The target is a hydrolase of the HAD (haloacid dehalogenase) family from Actinomycetes, and the sequence shown may be just one domain of it.

Target sequence: MATGQAVAFFDVDETLIAAKSMVAFWQHWAPDRPDELVTLLTGPLTRAERNRAYFRLFAGVPADRLRAAGQDWYRSFRTGPDAFLPGSVAALRGHLTAGHRIALVSGSCRELLAPLAEELGAELILCTEPELDRTGRLTGEVAEPMIGEAKAAAVRRTIAALGLRTADCYAYGDDATDLPMLLAVGHPVAVGTDAGLAEQAARAGWRVLGN

The binding site is mostly helical. It combines nonpolar target residues such as Val23, Val38 and Leu41 with a loop running from Gly43 to Thr46 and the basic side chains of Lys20, Arg47 and Arg50. The binder, a 76-residue minibinder, faces it with its second and third helices and the loop between them.

Starting design: MTPEQALEVLREAVKDYKENGVTPELPAAIWAVYTALWDREPDDADPAVLAEVERLLFILIALDGSSDRETVEELL

The two are predicted to dock like this:
């Protein structure tokens, strides 16, 4: 185990990419059924409940089909102007140059995140894990949406499993719901312009990263 | 963006549609509301505001998709 190693944990949506990936993916996956997404936005759901409800829309879908669609979506998405947030990507590349490991932390799933992780050199994906039945189809259920405190717990478990110190690790997030993850590391970085997060960053003296 | 702010974005999109028809502002407004509300937590927003946001989203999505615009416009 190398002395002084660290992990940099990155939220994805509006931190590394200029999109809500699950929303953009739905437009790719089901362009003829936008109403199913709309009802998730306006209903009385928490973010965790919305995450669960999103995956229920995929009940019965073969995981291989979802993976292929995720790859197709990413291939198109990545060519868009301004698809990536340049300050955050530069920070990620700086961590790689420093010999740090990169982890993506997201309420999305591995099927959508894997091509991004491969392109950016992120070796770890901490994400929502859809349940599969014995034939390889999504059941529609998830055990734990990777939202809020679940992100912090996953970060702490990863640091412990790698034998690292929280004081040496970094986390990047753009929204107040990332506060638990940001508080779990010694080098939190607030990304972007969210007022609630900016207020916390100012009080705590956290680094603020513009894009 | 609050639900009240989302409603204002959609109302401006309706006004622009009535004045100019389908322009790039229509899908931009829809996308702005999608991205803003995706991370929303339950709050004390007026249920009537949320219902109107949903109603206008459905109508504007249909108008943008080149659905039967005459029929859809009657819902405005």
């Amino acid at each position: 185990m190398a002395t002084g190693q660290a992990v940099a944990f990155f939220d994805v949506d509006e931190t590394l990419i200029a999109a809500k990936s699950m929303v953009a993916f739905w437009q790719h996956w089901a362009p003829d059924r936008p109403d199913e997404l709309v009802t998730l936005l306006t209903g009385p759901l928490t973010r965790a409940e919305r995450n669960r409800a999103y995956f229920r829309l995929f009940a019965g879908v073969p995981a291989d089909r979802l993976r292929a669609a995720g790859q197709d979506w990413y291939r198109s998405f990545r060519t868009g102007p301004d698809a990536f947030l340049p300050g955050s990507v530069a920070a990620l590349r700086g961590h790689l140059t420093a010999g740090h490991r990169i982890a993506l932390v997201s309420g999305s799933c591995r099927e959508l995140l894997a091509p991004l992780a491969e392109e950016l050199g992120a070796e770890l994906i901490l994400c929502t894990e859809p349940e599969l039945d014995r034939t390889g189809r999504l059941t529609g259920e998830v055990a734990e949406p990777m939202i809020g405190e679940a992100k912090a717990a996953a970060v702490r478990r990863t640091i412990a499993a790698l034998g690292l110190r929280t004081a040496d690790c970094y986390a990047y997030g753009d929204d107040a719901t990332d506060l638990p993850m940001l508080l779990a590391v010694g080098h939190p970085v607030a990304v972007g312009t969210d007022a609630g997060l900016a207020e916390q960053a100012a009080r705590a003296g956290w680094r603020v990263l513009g894009n | 963006m609050t639900p009240e702010q989302a409603l204002e974005v959609l109302r401006e999109a309706v006004k622009d549609y009535k004045e100019n028809g389908v322009t790039p502002e229509l899908p931009a407004a829809i996308w702005a509301v999608y991205t803003a509300l995706w991370d929303r937590e339950p709050d004390d927003a007026d249920p009537a505001v949320l219902a109107e946001v949903e109603r206008l989203l459905f109508i504007l999505i249909a108008l943008d998709g080149s659905s039967d615009r005459e029929t859809v416009e009657e819902l405005l």

Nothing here has been assayed: all structures and effects on binding are a model's predictions. Each variant makes one substitution in the current lead, which at first is the starting design.

## Variant 1: binder Asp39

With arginine in place of Asp39, predicted engagement of the target wanes sharply. The aspartate, in the binder's loop, forms a salt bridge with target Lys20 and lies against target Arg47, with which it shares a backbone hydrogen bond. The variant cannot be placed reliably on the target, plausibly because it brings a positive charge to an already positive patch.

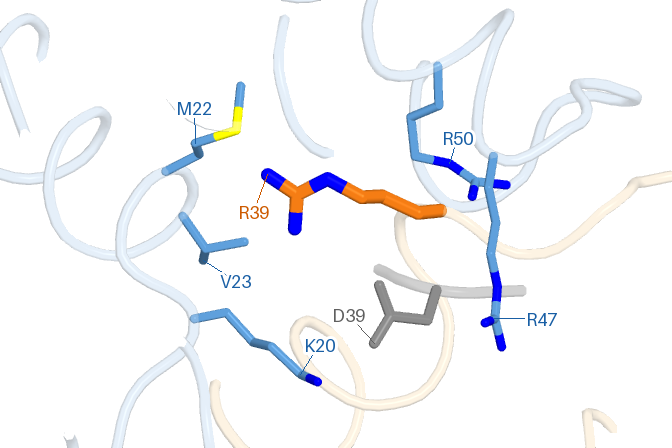
Arginine in place of binder Asp39, overlaid on the earlier pose near target Lys20, Arg47 and Arg50, with the old side chain gray, the new one orange and target residues blue. In every panel, a dashed line is a polar contact in that particular model; the discussion ignores those that don't recur across predictions.

## Variant 2: binder Trp38

Carrying glycine in place of Trp38, the binder is expected to attach far less firmly. This helix 2 tryptophan nestles among target Lys20, Met22, Val23, Leu37, Leu41, Arg50 and Tyr54. Glycine keeps only the backbone hydrogen bond to Arg50. New contacts at neighboring positions apparently cannot make up for the vacated space.

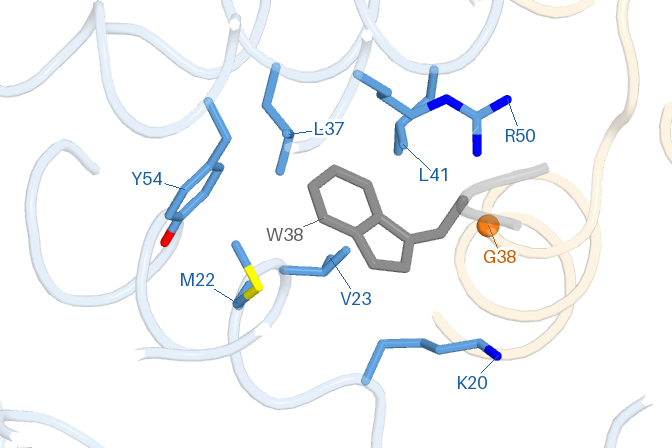
Glycine in place of binder Trp38, with target Met22, Val23, Leu41, Arg50 and Tyr54.

## Variant 3: binder Leu37

Should the binder carry arginine in place of Leu37, its predicted affinity falls steeply. This helix 2 leucine only grazes target Leu41 and Arg50, yet the variant has no dependable bound structure. Such light contact hardly explains the loss, though a charge may be poorly accommodated at this spot.

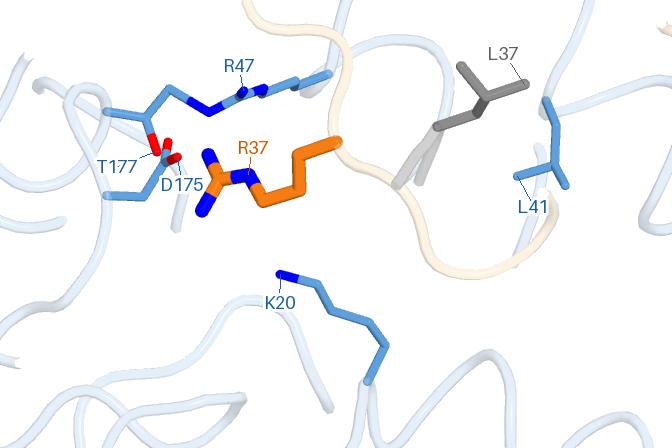
Arginine in place of binder Leu37, overlaid on the earlier pose near target Lys20, Leu41 and Arg47.

## Variant 4: binder Trp38

The variant with methionine in place of Trp38 is predicted to bind less tightly than the current lead. Methionine retains the backbone hydrogen bond and still reaches target Lys20, Val23 and Leu41, but gives up the packing with Met22, Leu37, Arg50 and Tyr54. The loss is milder than with glycine, suggesting that this pocket rewards nonpolar bulk and that the broad indole ring fills it better.

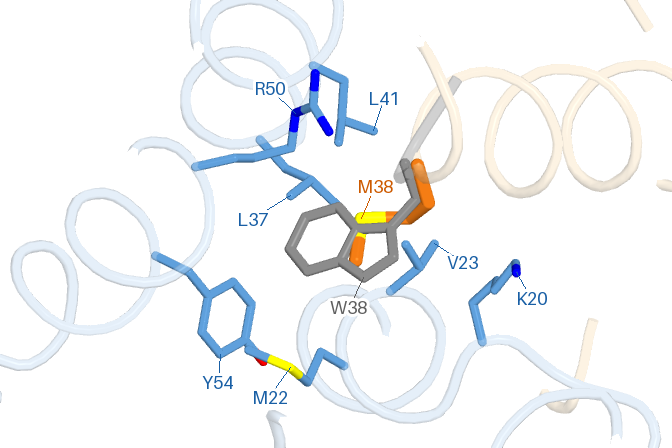
Methionine in place of binder Trp38, with target Lys20, Met22, Val23, Leu41 and Tyr54.

## Variant 5: binder Leu37

With glutamate in place of Leu37, modelled engagement drops sharply. The leucine's light touch on target Leu41 and Arg50 again gives way to a complex too uncertain to read. Since both charges fare badly, the position probably needs a nonpolar side chain, whether for the interface or for the binder's own fold.

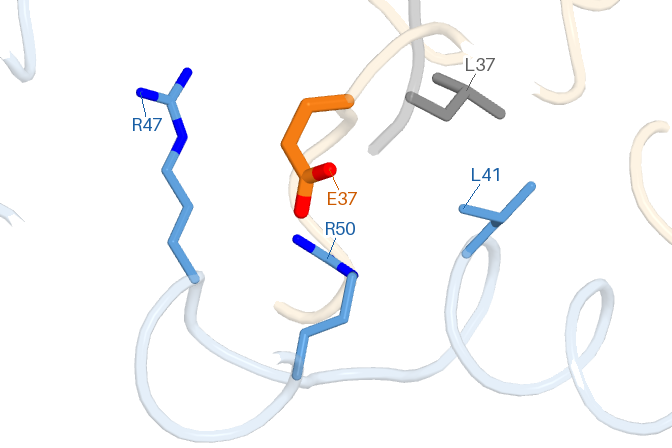
Glutamate in place of binder Leu37, overlaid on the earlier pose near target Leu41, Arg47 and Arg50.

## Variant 6: binder Glu41

Carrying lysine in place of Glu41, the binder is predicted to attach much less firmly. The loop glutamate rests against target Arg47 and forms a salt bridge with it. No trustworthy pose emerges with lysine, which would likely turn that attraction into repulsion.

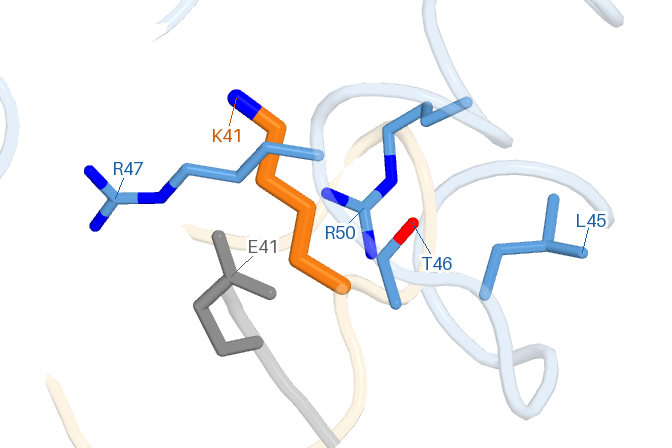
Lysine in place of binder Glu41, overlaid on the earlier pose near target Thr46, Arg47 and Arg50.

## Variant 7: binder Asp39

Should the binder carry glutamate in place of Asp39, its computed affinity holds about steady. The longer acid moves its salt bridge from target Lys20 to Arg47, while touching Lys20 and keeping the backbone hydrogen bond. Charge seems to matter more here than exact length. The current lead keeps its aspartate.

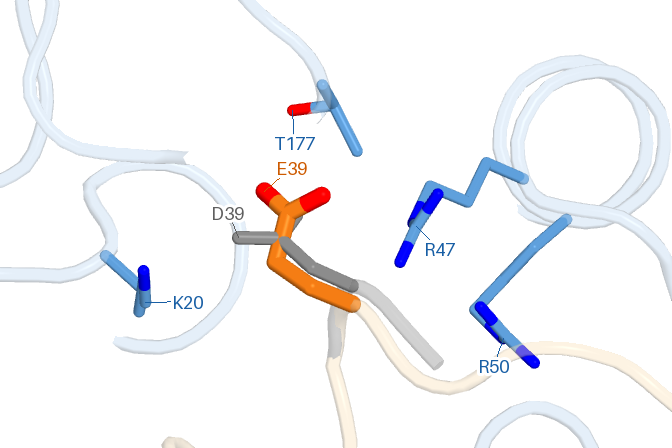
Glutamate in place of binder Asp39, with target Lys20, Arg47 and Arg50.

## Variant 8: binder Glu4

The variant with lysine in place of Glu4 is expected to bind more tightly than the current lead. Neither side chain at this helix 1 position makes lasting contact with the target, and the only interface change is that binder Trp38 loses touch with target Leu37. The contacts do not explain the gain. This variant becomes the current lead, and Lys4 is carried forward.

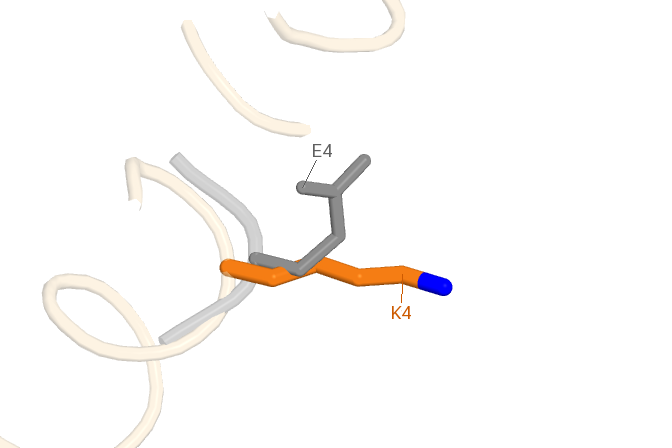
Lysine in place of binder Glu4, with no target residue near enough to draw.

## Variant 9: binder Leu7

With lysine in place of Leu7, predicted engagement persists essentially unchanged. This helix 1 position has no stable contact with the target before or after, which may be why it tolerates a charge. The substitution is not kept.

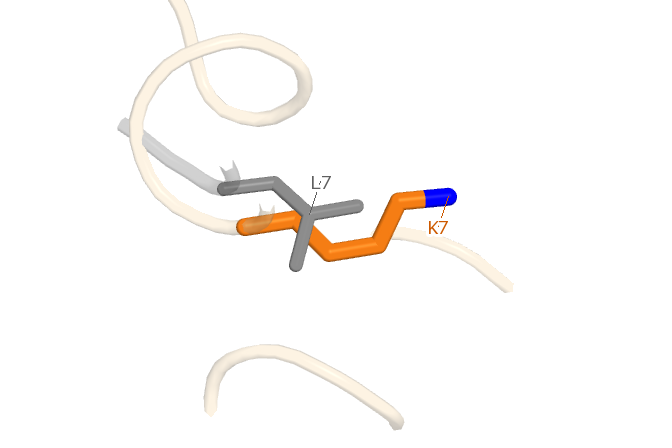
Lysine in place of binder Leu7, with no target residue within drawing range.

## Variant 10: binder Leu50

Carrying arginine in place of Leu50, the binder is modelled as attaching far less firmly. The helix 3 leucine just brushes target Thr42, and arginine extends that faint contact to Gly43 and Pro44. Meanwhile, binder Asp39 and Arg40 lose hydrogen bonds to target Arg47 and Gly43 respectively, and binder Glu41 loses its salt bridge. The damage therefore appears indirect, through disturbance of the binder's loop.

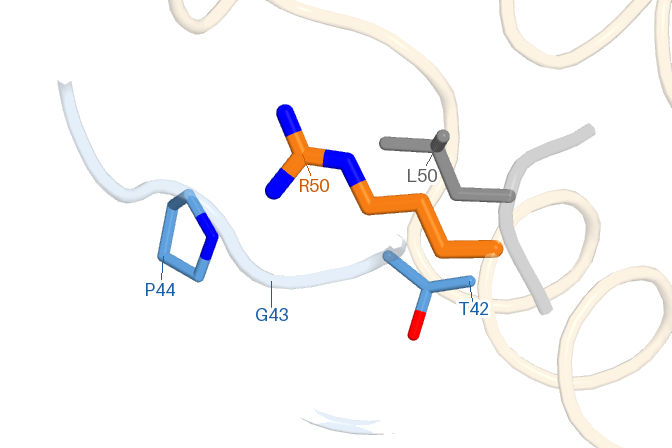
Arginine in place of binder Leu50, with target Thr42, Gly43 and Pro44.

## Variant 11: binder Leu57

Should the binder carry phenylalanine in place of Leu57, its predicted affinity stays about level. Either side chain leans from helix 3 onto target Val38, so the ring finds no new partner, although binder Trp38 regains contact with target Leu37. Both hydrophobic residues seem adequate, and the leucine stays.

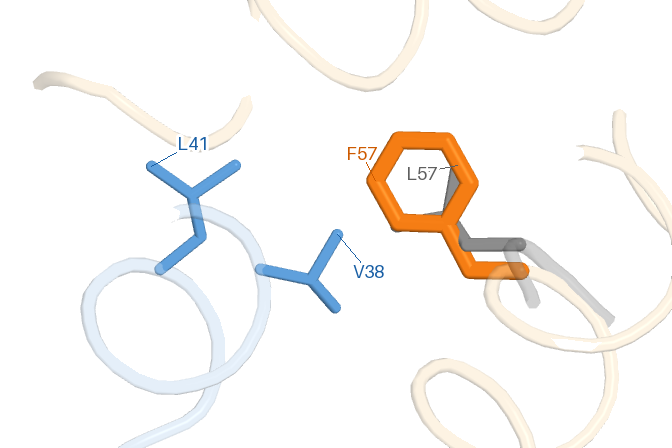
Phenylalanine in place of binder Leu57, with target Val38 and Leu41.

## Variant 12: binder Glu54

The variant with proline in place of Glu54 is predicted to bind far less tightly than the current lead. Proline still touches target Thr42 but cannot make the glutamate's hydrogen bond to it, and binder Arg40 loses its bond to the backbone of target Leu41. Proline may also distort helix 3, so the missing bonds need not be the whole cause.

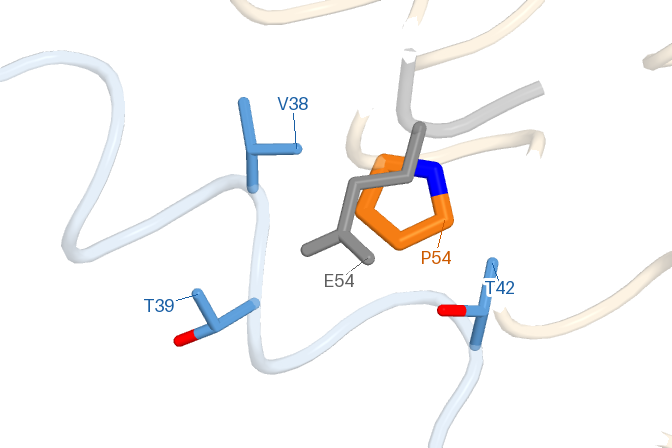
Proline in place of binder Glu54, with target Val38, Thr39 and Thr42.

## Variant 13: binder Asp39

With phenylalanine in place of Asp39, computed engagement weakens greatly. The ring cannot replace the salt bridge to target Lys20, and no reliable pose results. As phenylalanine is neutral, avoiding a positive charge seems insufficient: the position appears to need an acid.

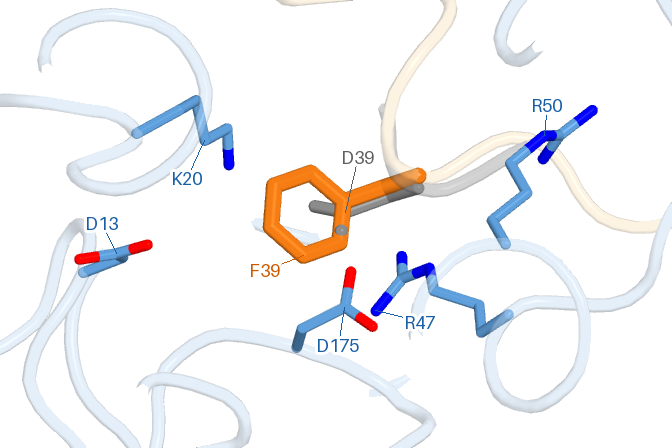
Phenylalanine in place of binder Asp39, overlaid on the earlier pose near target Lys20, Arg47 and Asp175.

## Variant 14: binder Asp39

Carrying lysine in place of Asp39, the binder is expected to attach much less firmly. Lysine still touches target Arg47 and forms a salt bridge with target Asp175, previously a like-charged neighbor. However, it loses the backbone hydrogen bond and now sets its positive charge beside target Lys20. Complementing the basic residues apparently matters more than pairing with Asp175.

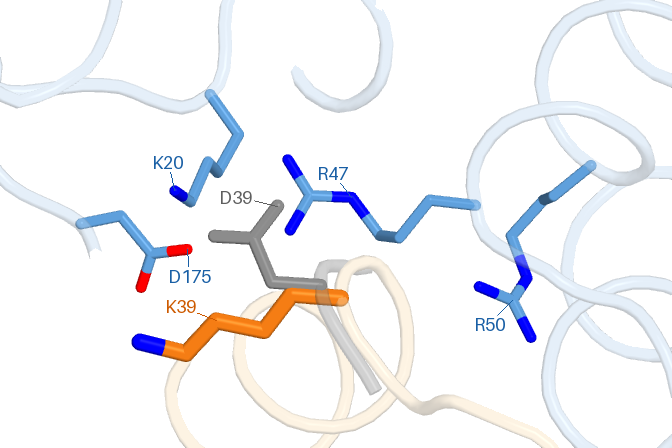
Lysine in place of binder Asp39, with target Lys20, Arg47 and Asp175.

## Variant 15: binder Tyr34

Should the binder carry methionine in place of Tyr34, its predicted affinity rises. The helix 2 tyrosine lies against target Val23, Leu37, Val38 and Leu41. Methionine keeps Leu37 and Leu41, releases the valines and reaches target Pro34. Binder Trp31 also picks up target Pro34 while leaving Ala24, binder Phe58 gains target Thr39, and binder Asp39 settles against target Lys20, clear of Asp175. The slimmer, flexible side chain may let the surfaces fit more closely. This variant becomes the current lead.

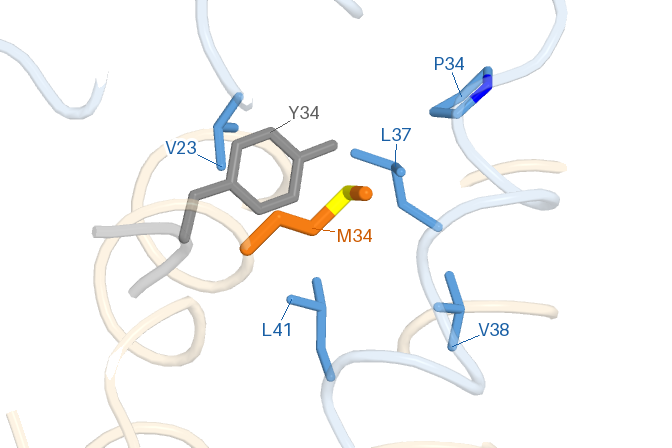
Methionine in place of binder Tyr34, with target Val23, Pro34, Leu37, Val38 and Leu41.

## The resulting design

The best design overall has lysine in place of Glu4 and methionine in place of Tyr34. It is predicted to bind far better than the starting design, with a confidently modelled interface.

Final design: MTPKQALEVLREAVKDYKENGVTPELPAAIWAVMTALWDREPDDADPAVLAEVERLLFILIALDGSSDRETVEELL

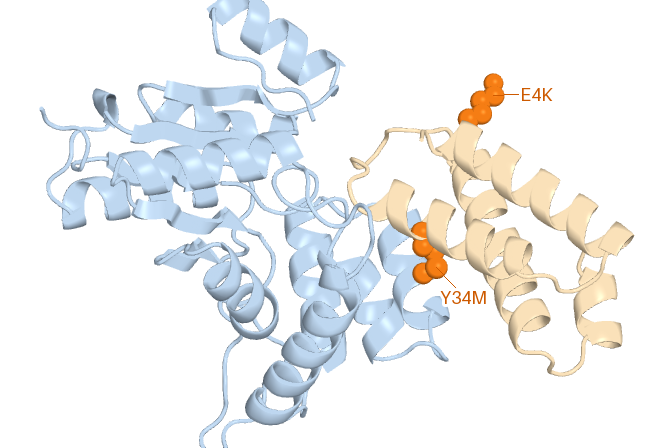
The whole final complex, with the target pale blue, the binder pale orange and the substituted Lys4 and Met34 side chains as orange spheres.

## What the target wants

The predictions favor a large hydrophobic anchor beside an acidic loop. At binder position 38, tryptophan fills the pocket around target Met22, Val23 and Tyr54 better than the smaller residues tried. Position 39 wants aspartate or glutamate facing target Lys20 and Arg47, and position 41 favors glutamate over lysine beside Arg47.

Around that core, the predictions prefer methionine to tyrosine at binder position 34, accept leucine or phenylalanine at 57, and favor keeping Glu54 bonded to target Thr42. Binder Trp31, Arg40, Phe58 and Ile61 also line the interface but remain untested. Away from it, Lys4 is favored for reasons that remain unclear.

The substitutions to avoid, on these predictions, are a basic or aromatic residue at binder position 39, lysine at 41, a smaller anchor at 38, proline at 54, either charge at 37 and arginine at 50. The leucines at those last two positions appear to matter despite making little contact with the target.